Target, proteinase inhibitor I25 cystatin from Pseudonocardiaceae (possibly a single domain): MPSRMEHRARFAAPADSVYAAVMDPAFLTDRLEALGGNNASVVDRTESAQATTFRVRQGLAAEHLPSAVRTLLKGDLVVDRTETWRADKTGTVKAAVQGVPGEINGTMRLSDVDGGSEWVTSLEVRVSIPLVGGKIEKSIGEQVTKLLASEAVFTEKWLAHRG

Starting design, an 85-residue minibinder: NPNEWSPAALARLRRMIAQLGGASTLIFLALGTLIEEGKEMSRAERRRAARRTFRFLFRRFRREPPEFLRRLRAVRRFVFAEIDR

Modelled complex:
């Protein structure tokens, strides 16, 4: 059974400003420099009339994986991540941990709220390893939640520096 | 904990898995979890769990070159030797 999670981040800036940041190529470059680890790169960016898609390779910290796993693991996990954003400030994400069967799927929405904006991410995390998949899946979900929180902190700082 | 692997044994296991190259992430995750959960198991339980884990790994990697499979078998021998200590 896949793990489901939701992450909400609030920003002082209005949703249009947060969305403009996401669409700015410098934002993704800076985010990967700050949070992406040794294997981070922007793999591709494509635009259509209705959507912009970013394909990203980045590290995912292993710190909450079980102790024996952390000791054996060669470093951070590597995640391939595809985010698609529409002009209405909704989006989708598909991600996978390299070498690990399963997938991460979800949606994103950025909207105005009192005092700023809110970015909501809803994810399903599935790790298809018999025997151990549920424990690893839960641990990966925890790391993804922490990454989303770190990205939110980064986003707030990035927006403040532009102002 | 008498079921906990020594740092030296873990380091050797890590080196053996690393020699498998780009397929190693899944193997690290599967064997790391086997070792972690084994802390709460009898030897017989650890052997059964290890058998199931390696059955999965060999089926998952069945199309890898013979050198990969030889190295994975060496990993299997090392893990069972550690369980049997």
């Amino acid at each position: 059974m896949p793990s489901r999670m939701e992450h909400r981040a609030r920003f002082a800036a209005p949703a249009d400003s947060v969305y403009a940041a996401v669409m700015d190529p410098a934002f993704l470059t800076d985010r990967l420099e700050a949070l992406g680890g040794n294997n981070a790169s922007v793999v591709d960016r494509t635009e259509s009339a209705q959507a912009t898609t970013f394909r990203v390779r980045q590290g995912l910290a292993a710190e909450h994986l079980p102790s024996a796993v952390r000791t054996l693991l060669k470093g951070d996990l590597v995640v391939d991540r595809t985010e698609t954003w529409r002009a209405d400030k909704t989006g989708t994400v598909k991600a996978a941990v390299q070498g690990v069967p399963g997938e991460i799927n979800g949606t994103m929405r950025l909207s105005d709220v009192d005092g700023g904006s809110e970015w909501v991410t809803s994810l399903e995390v599935r790790v298809s390893i018999p025997l151990v998949g549920g424990k690893i899946e839960k641990s990966i979900g925890e790391q993804v939640t922490k990454l989303l929180a770190s990205e939110a902190v980064f986003t707030e700082k990035w927006l403040a520096h532009r102002g | 904990n008498p079921n906990e692997w020594s740092p030296a044994a873990l380091a050797r296991l890590r080196r053996m898995i690393a020699q498998l190259g780009g397929a190693s992430t899944l193997i690290f995750l599967a064997l790391g979890t086997l070792i972690e959960e084994g802390k709460e198991m009898s030897r017989a339980e650890r052997r059964r769990a290890a058998r199931r884990t390696f059955r999965f790994l060999f089926r998952r990697f069945r199309r890898e070159p013979p050198e990969f499979l030889r190295r994975l078998r060496a990993v299997r021998r090392f893990v069972f030797a550690e369980i049997d200590r």

The site was largely hydrophobic and drew on three stretches of the target: L65 to L77, with a short helix carrying A68, T71 and L72; a loop from Q98 to P101; and S128 to I136, where a loop runs into another helix. The binder's helix 1 lay against the first stretch, helix 3 met the third, and helix 2 reached all three. All structures and outcomes here came from computer prediction, and none was measured in an experiment.

The first mutant, T25->F in helix 2, reduced predicted binding. The threonine had only grazed the target's L77, Q98 and V100. Phenylalanine settled against the target's L73, Q98, G99 and V100, and binder L29 picked up the target's I129. The added contact doesn't explain the loss, though the ring may have been too bulky to fit comfortably. T25 stayed.

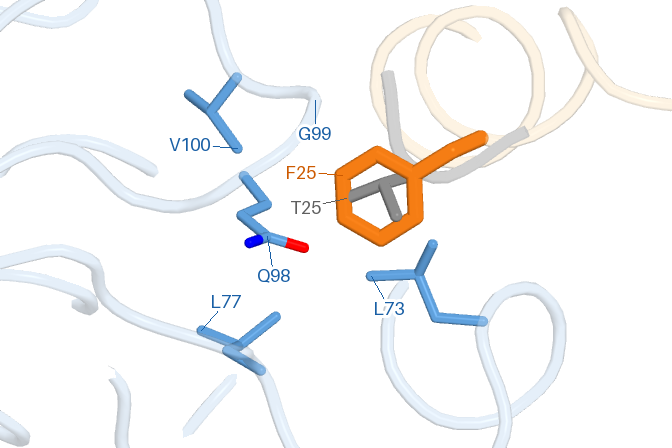
T25->F near target L73, L77 and Q98 to V100, with the old side chain gray, the new one orange and target residues blue. Throughout, dashed lines are the polar contacts of just the one model drawn; the description keeps to bonds found in a majority of the models.

With G32->N, also in helix 2, predicted binding fell sharply. The glycine had made light contact with the target's A68, V69 and L72, and the mutant could no longer be placed on the target with confidence. Glycine lets a helix approach its partner very closely, so there was probably no room for a polar amide against these nonpolar residues.

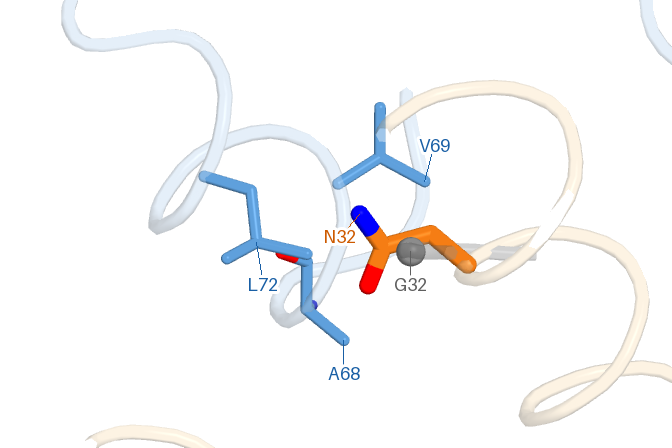
G32->N with target A68, V69 and L72.

Next door, L31->M left predicted binding essentially unchanged. Both side chains just brushed the target's L72. Exchanging similar hydrophobic residues at the edge of the interface apparently mattered little, and the leucine was kept.

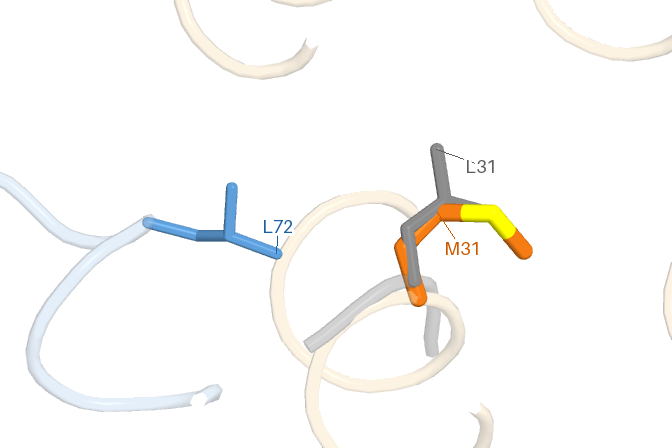
L31->M beside target L72.

L13->M in helix 1 made no real difference to predicted binding either. Methionine rested against the target's L72 just as leucine had, which makes sense for a flexible nonpolar side chain of about the same size. The working design kept L13.

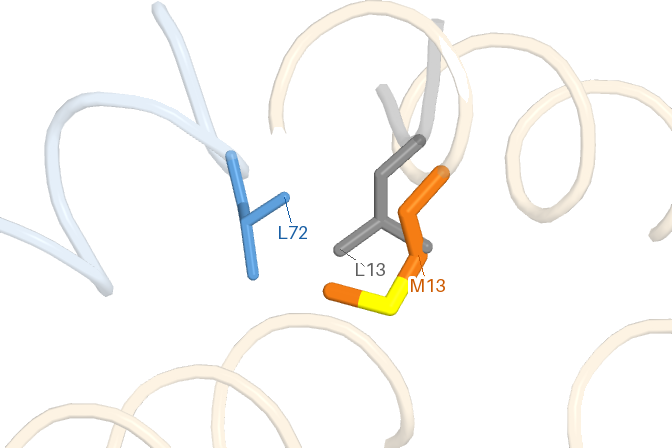
L13->M with target L72.

Predicted binding was greatly reduced by E36->R in helix 2. The glutamate had lain against the target's P66 and hydrogen-bonded to the backbone of its A68, whereas the mutant had no reliable binding position. A carboxylate is well suited to accepting hydrogen bonds from exposed backbone NH groups at the start of a helix. Arginine's side chain is a donor, longer and oppositely charged, so it probably could not fill that role.

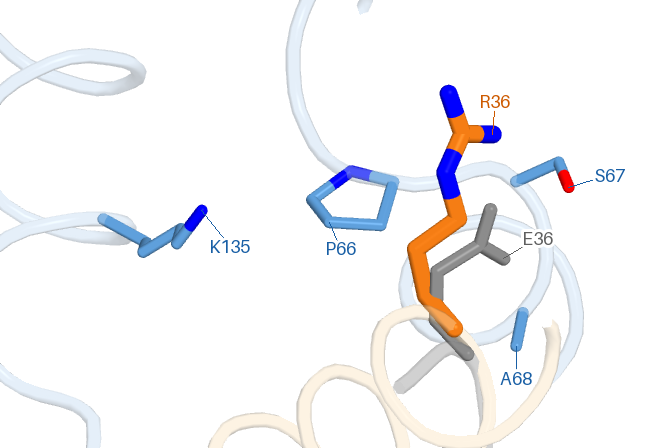
E36->R with target P66, S67, A68 and K135.

The replacement L13->K caused a large drop in predicted binding. Unlike leucine or methionine, lysine held no consistent contact with the target's L72 or any other target residue. The position seemed to need a nonpolar side chain, likely because burying a charge against leucine is costly.

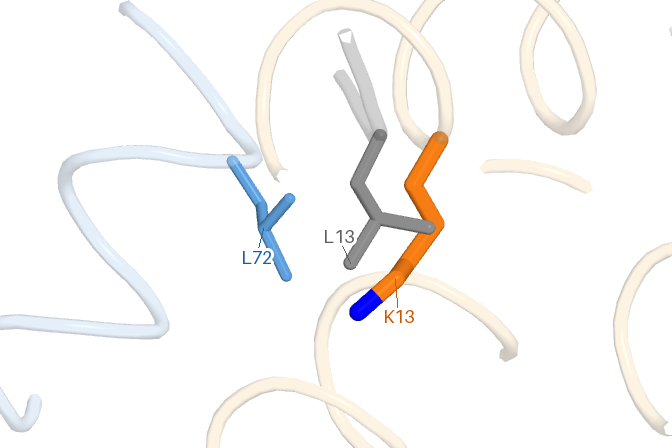
L13->K next to target L72.

G22->P, early in helix 2, improved predicted binding and became the working design. Neither residue made lasting contact with the target, so the contacts offer no explanation. Proline restricts the backbone and often fits well in a helix's first turn, so it may have steadied the helix that carried much of the interface.

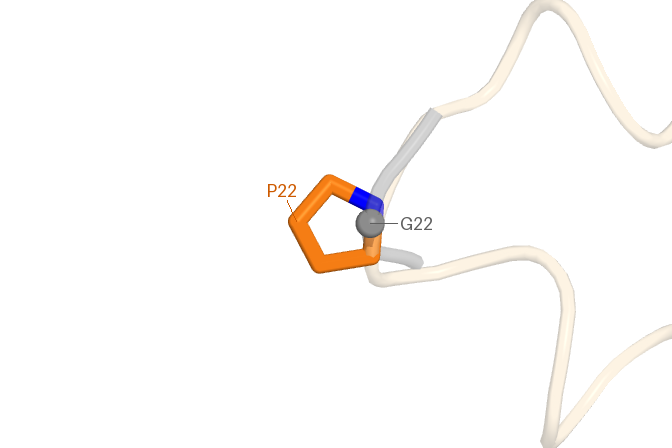
G22->P, with no target residue close enough to draw.

On that background, R14->M in helix 1 reduced predicted binding severely. The arginine had touched the target's L72 and K74 and donated a hydrogen bond to the L72 backbone. Methionine kept only the packing against L72, and binder F28 lost the target's L73 as well. Methionine can mimic arginine's nonpolar stem but not its polar tip, which suggests that the tip helped seat this end of the binder.

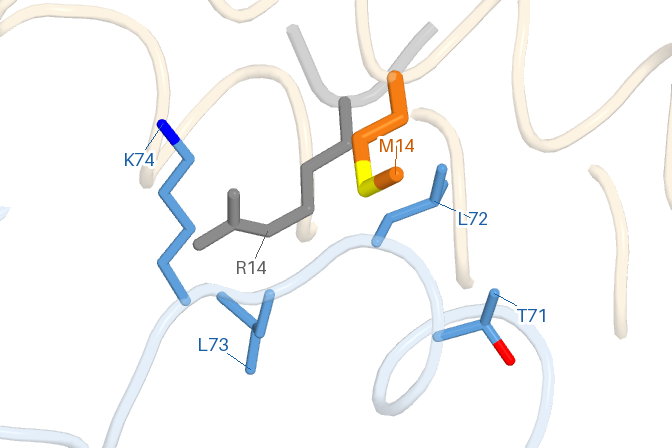
R14->M with target T71, L72, L73 and K74.

Predicted binding improved with F28->A in helix 2, and the replacement was carried forward. Alanine still reached the target's L72 and L73, as the ring had. Binder I17 gained contact with the target's L72 and binder E36 with its A68, while binder R14 let go of the target's K74. A plausible reading is that the phenylalanine had been a wedge, and removing it let the surrounding residues settle closer.

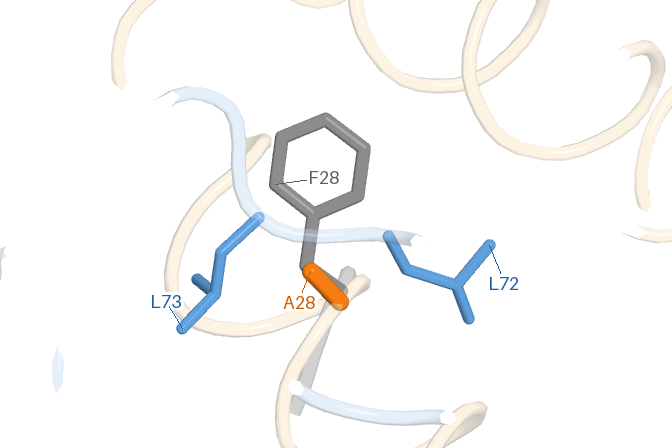
F28->A facing target L72 and L73.

In helix 3, T53->I improved predicted binding and joined P22 and A28 in the working design. Threonine had scarcely reached the target's L131, but isoleucine sat against its V132. Both residues are beta-branched, but isoleucine is longer and has no hydroxyl, which probably made it a better match for this hydrophobic patch.

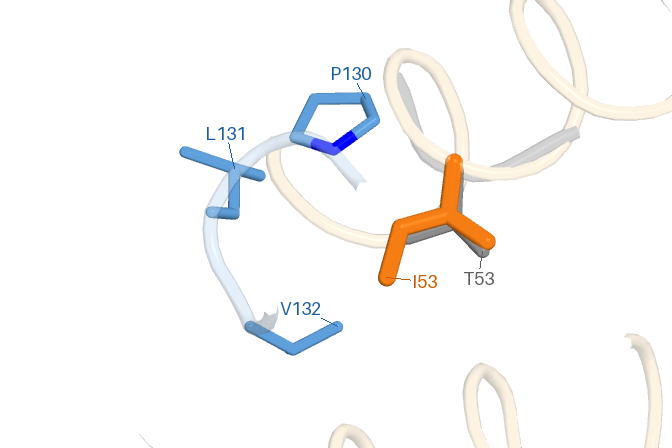
T53->I with target P130, L131 and V132.

R63->G, in a binder loop, left predicted binding about where it was. Neither residue engaged the target consistently, so there was little to lose at the interface. The replacement was not adopted.

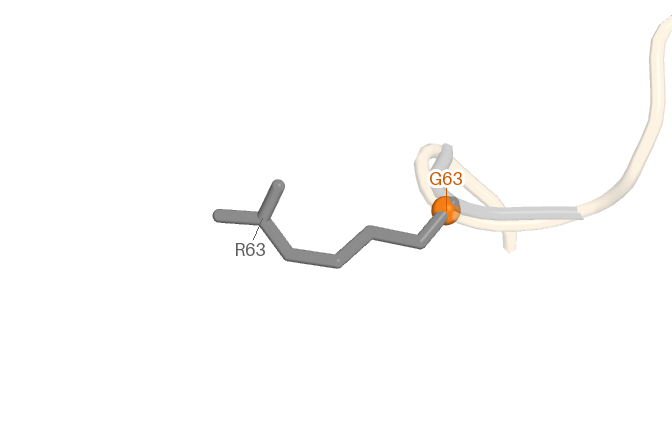
R63->G, with no target residue within drawing range.

The mutant L13->W showed reduced predicted binding. Despite its size, tryptophan only skimmed the target's L72, where leucine had packed properly. Binder T33 gained the target's K135, but binder E36 lost a hydrogen bond that the working design made to the backbone of the target's S67. The rigid indole may have shifted the binder slightly. Together with the methionine and lysine results, this pointed to a medium-sized nonpolar residue at position 13.

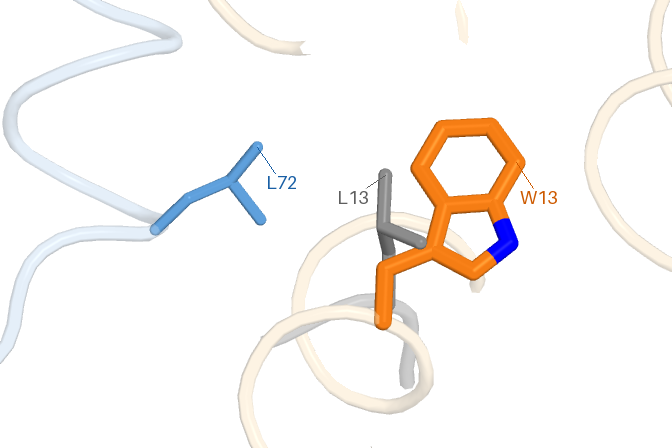
L13->W beside target L72.

For A18->F in helix 1, predicted binding was effectively unchanged. Alanine had made no persistent contact, while the ring reached the target's L73 and K74. Binder L10 meanwhile lost the target's T71, so the gain and the loss may have cancelled. A18 remained.

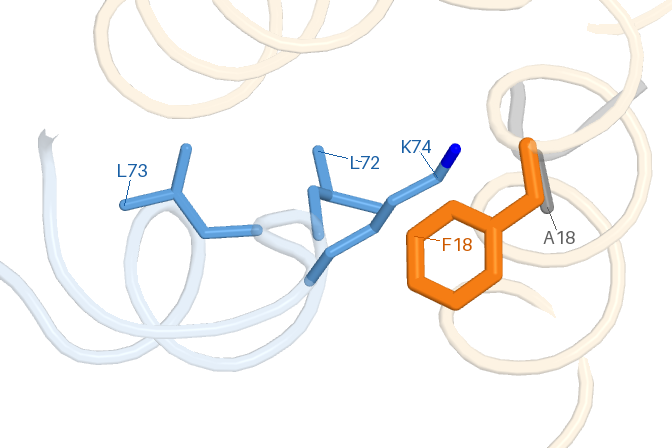
A18->F with target L72, L73 and K74.

Reversing a charge in helix 3 with R60->E had no appreciable effect on predicted binding. In the working design, arginine lay against the target's P101, and glutamate gave that contact up without finding another. The contact therefore looked dispensable, although R60 was retained.

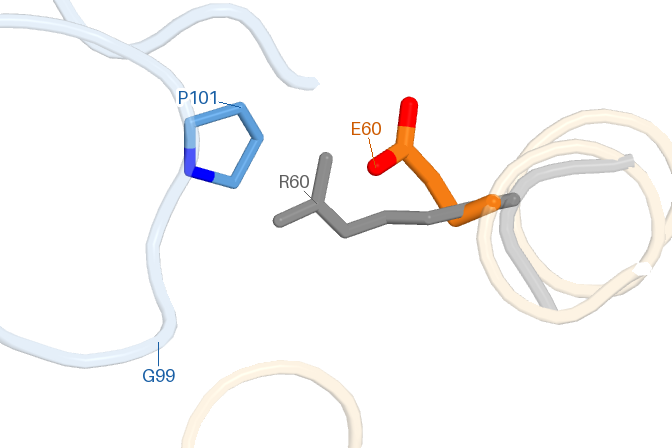
R60->E near target G99 and P101.

F56->S, a turn earlier in the same helix, reduced predicted binding. The ring had covered the target's I129 and P130, which serine could hardly reach. Binder T33 also traded the target's I136 for its K135. Aromatic rings pack well against proline and branched hydrocarbon side chains, and a small polar residue presumably left that surface poorly covered.

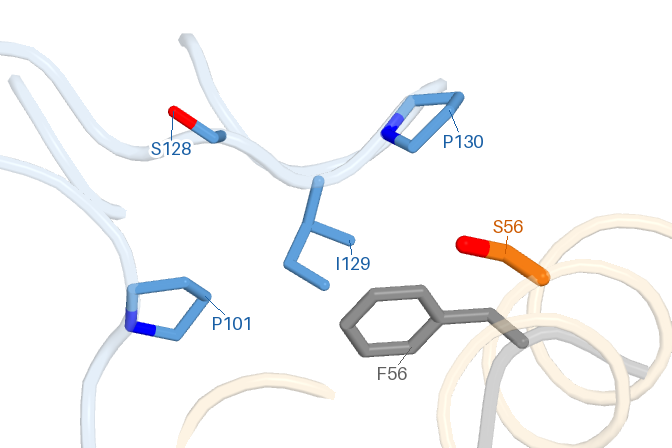
F56->S with target P101, S128, I129 and P130.

Predicted binding went down with I53->E in helix 3. Isoleucine's packing against the target's V132 gave way to glancing contacts along its I129, P130, L131 and V132, and binder R60 lost the target's P101. None of those residues offers a carboxylate a charged partner. Isoleucine had now outperformed both threonine and glutamate here, consistent with a preference for a nonpolar side chain.

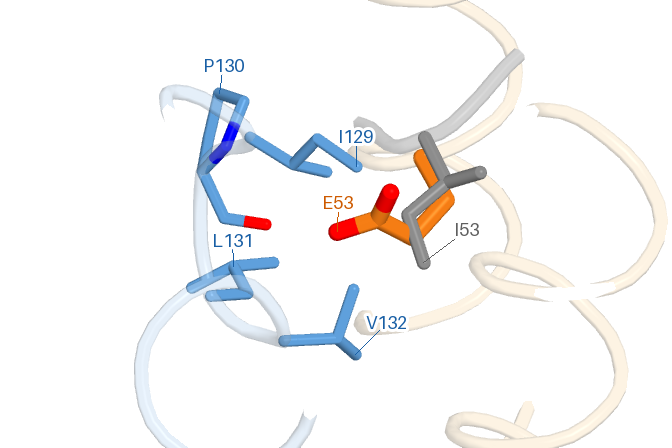
I53->E with target I129, P130, L131 and V132.

A49->T, also in helix 3, left predicted binding much the same. Threonine turned alanine's faint touch on the target's L131 into fuller packing, but that evidently added too little to matter. The working design kept the alanine.

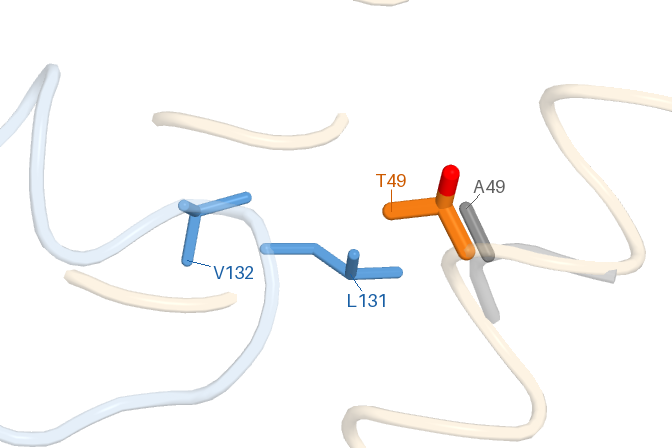
A49->T beside target L131 and V132.

Predicted binding was also virtually unchanged by A44->R, further back along helix 3. Neither side chain had a stable contact with the target, so the added charge probably just faced solvent. It was not carried forward.

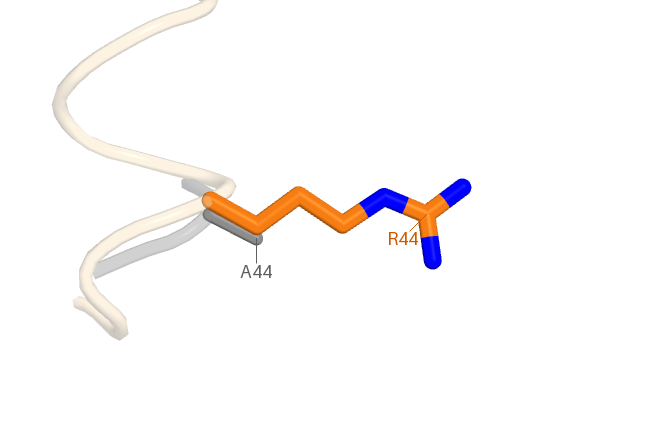
A44->R, with no target residue near enough to show.

The best design overall combined G22->P, F28->A and T53->I. Its predicted binding was greatly improved over the starting design, and its interface was modelled with confidence.

Final design: NPNEWSPAALARLRRMIAQLGPASTLIALALGTLIEEGKEMSRAERRRAARRIFRFLFRRFRREPPEFLRRLRAVRRFVFAEIDR

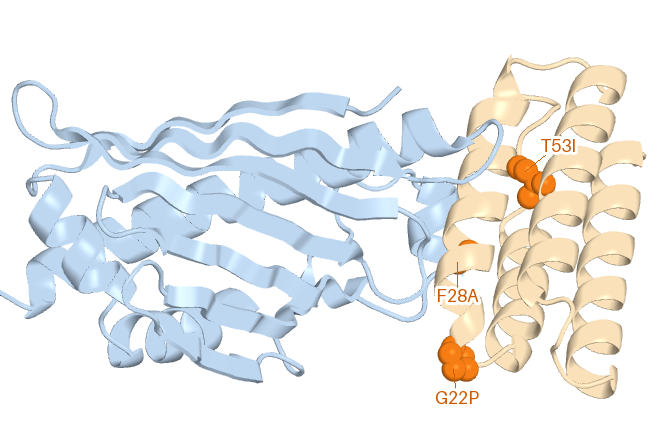
The final complex, with the target pale blue, the binder pale orange and the side chains that differ from the start shown as orange spheres.

For this target, the predictions favored a close, mostly nonpolar fit. The target's L72 was a hub, met by binder L13, R14, I17 and A28. Position 13 did best with leucine or methionine and poorly with lysine or tryptophan. Arginine was strongly preferred to methionine at 14, although its backbone hydrogen bond was not evident in the final model. Along helix 2, the favored residues were small ones at 25, 28 and 32 (threonine, alanine and glycine), proline at 22 away from the interface, and glutamate at 36 to hydrogen-bond with the backbone of the target's S67 and A68.

On the other side, the target's I129 to V132 favored hydrophobic cover from isoleucine at binder position 53 and phenylalanine at 56. Binder L26, L29 and T33 bridged to the target's V100, P101, I129, V132 and I136, but they were never replaced, so their preferences went untested, as did those of binder L10, I17, I35, E37 and R52. Binder positions 18, 31, 44, 49, 60 and 63 tolerated the replacements tried.

The predictions argued against bulk where helix 2 ran close to the target, against charged or small polar residues at 13, 53 and 56 in place of hydrophobic packing, and against reversing the charge at 36. Extra contact alone was a poor guide, since the predicted gains came from a proline that had no steady contact, a trimmed side chain and a better-matched hydrophobic residue.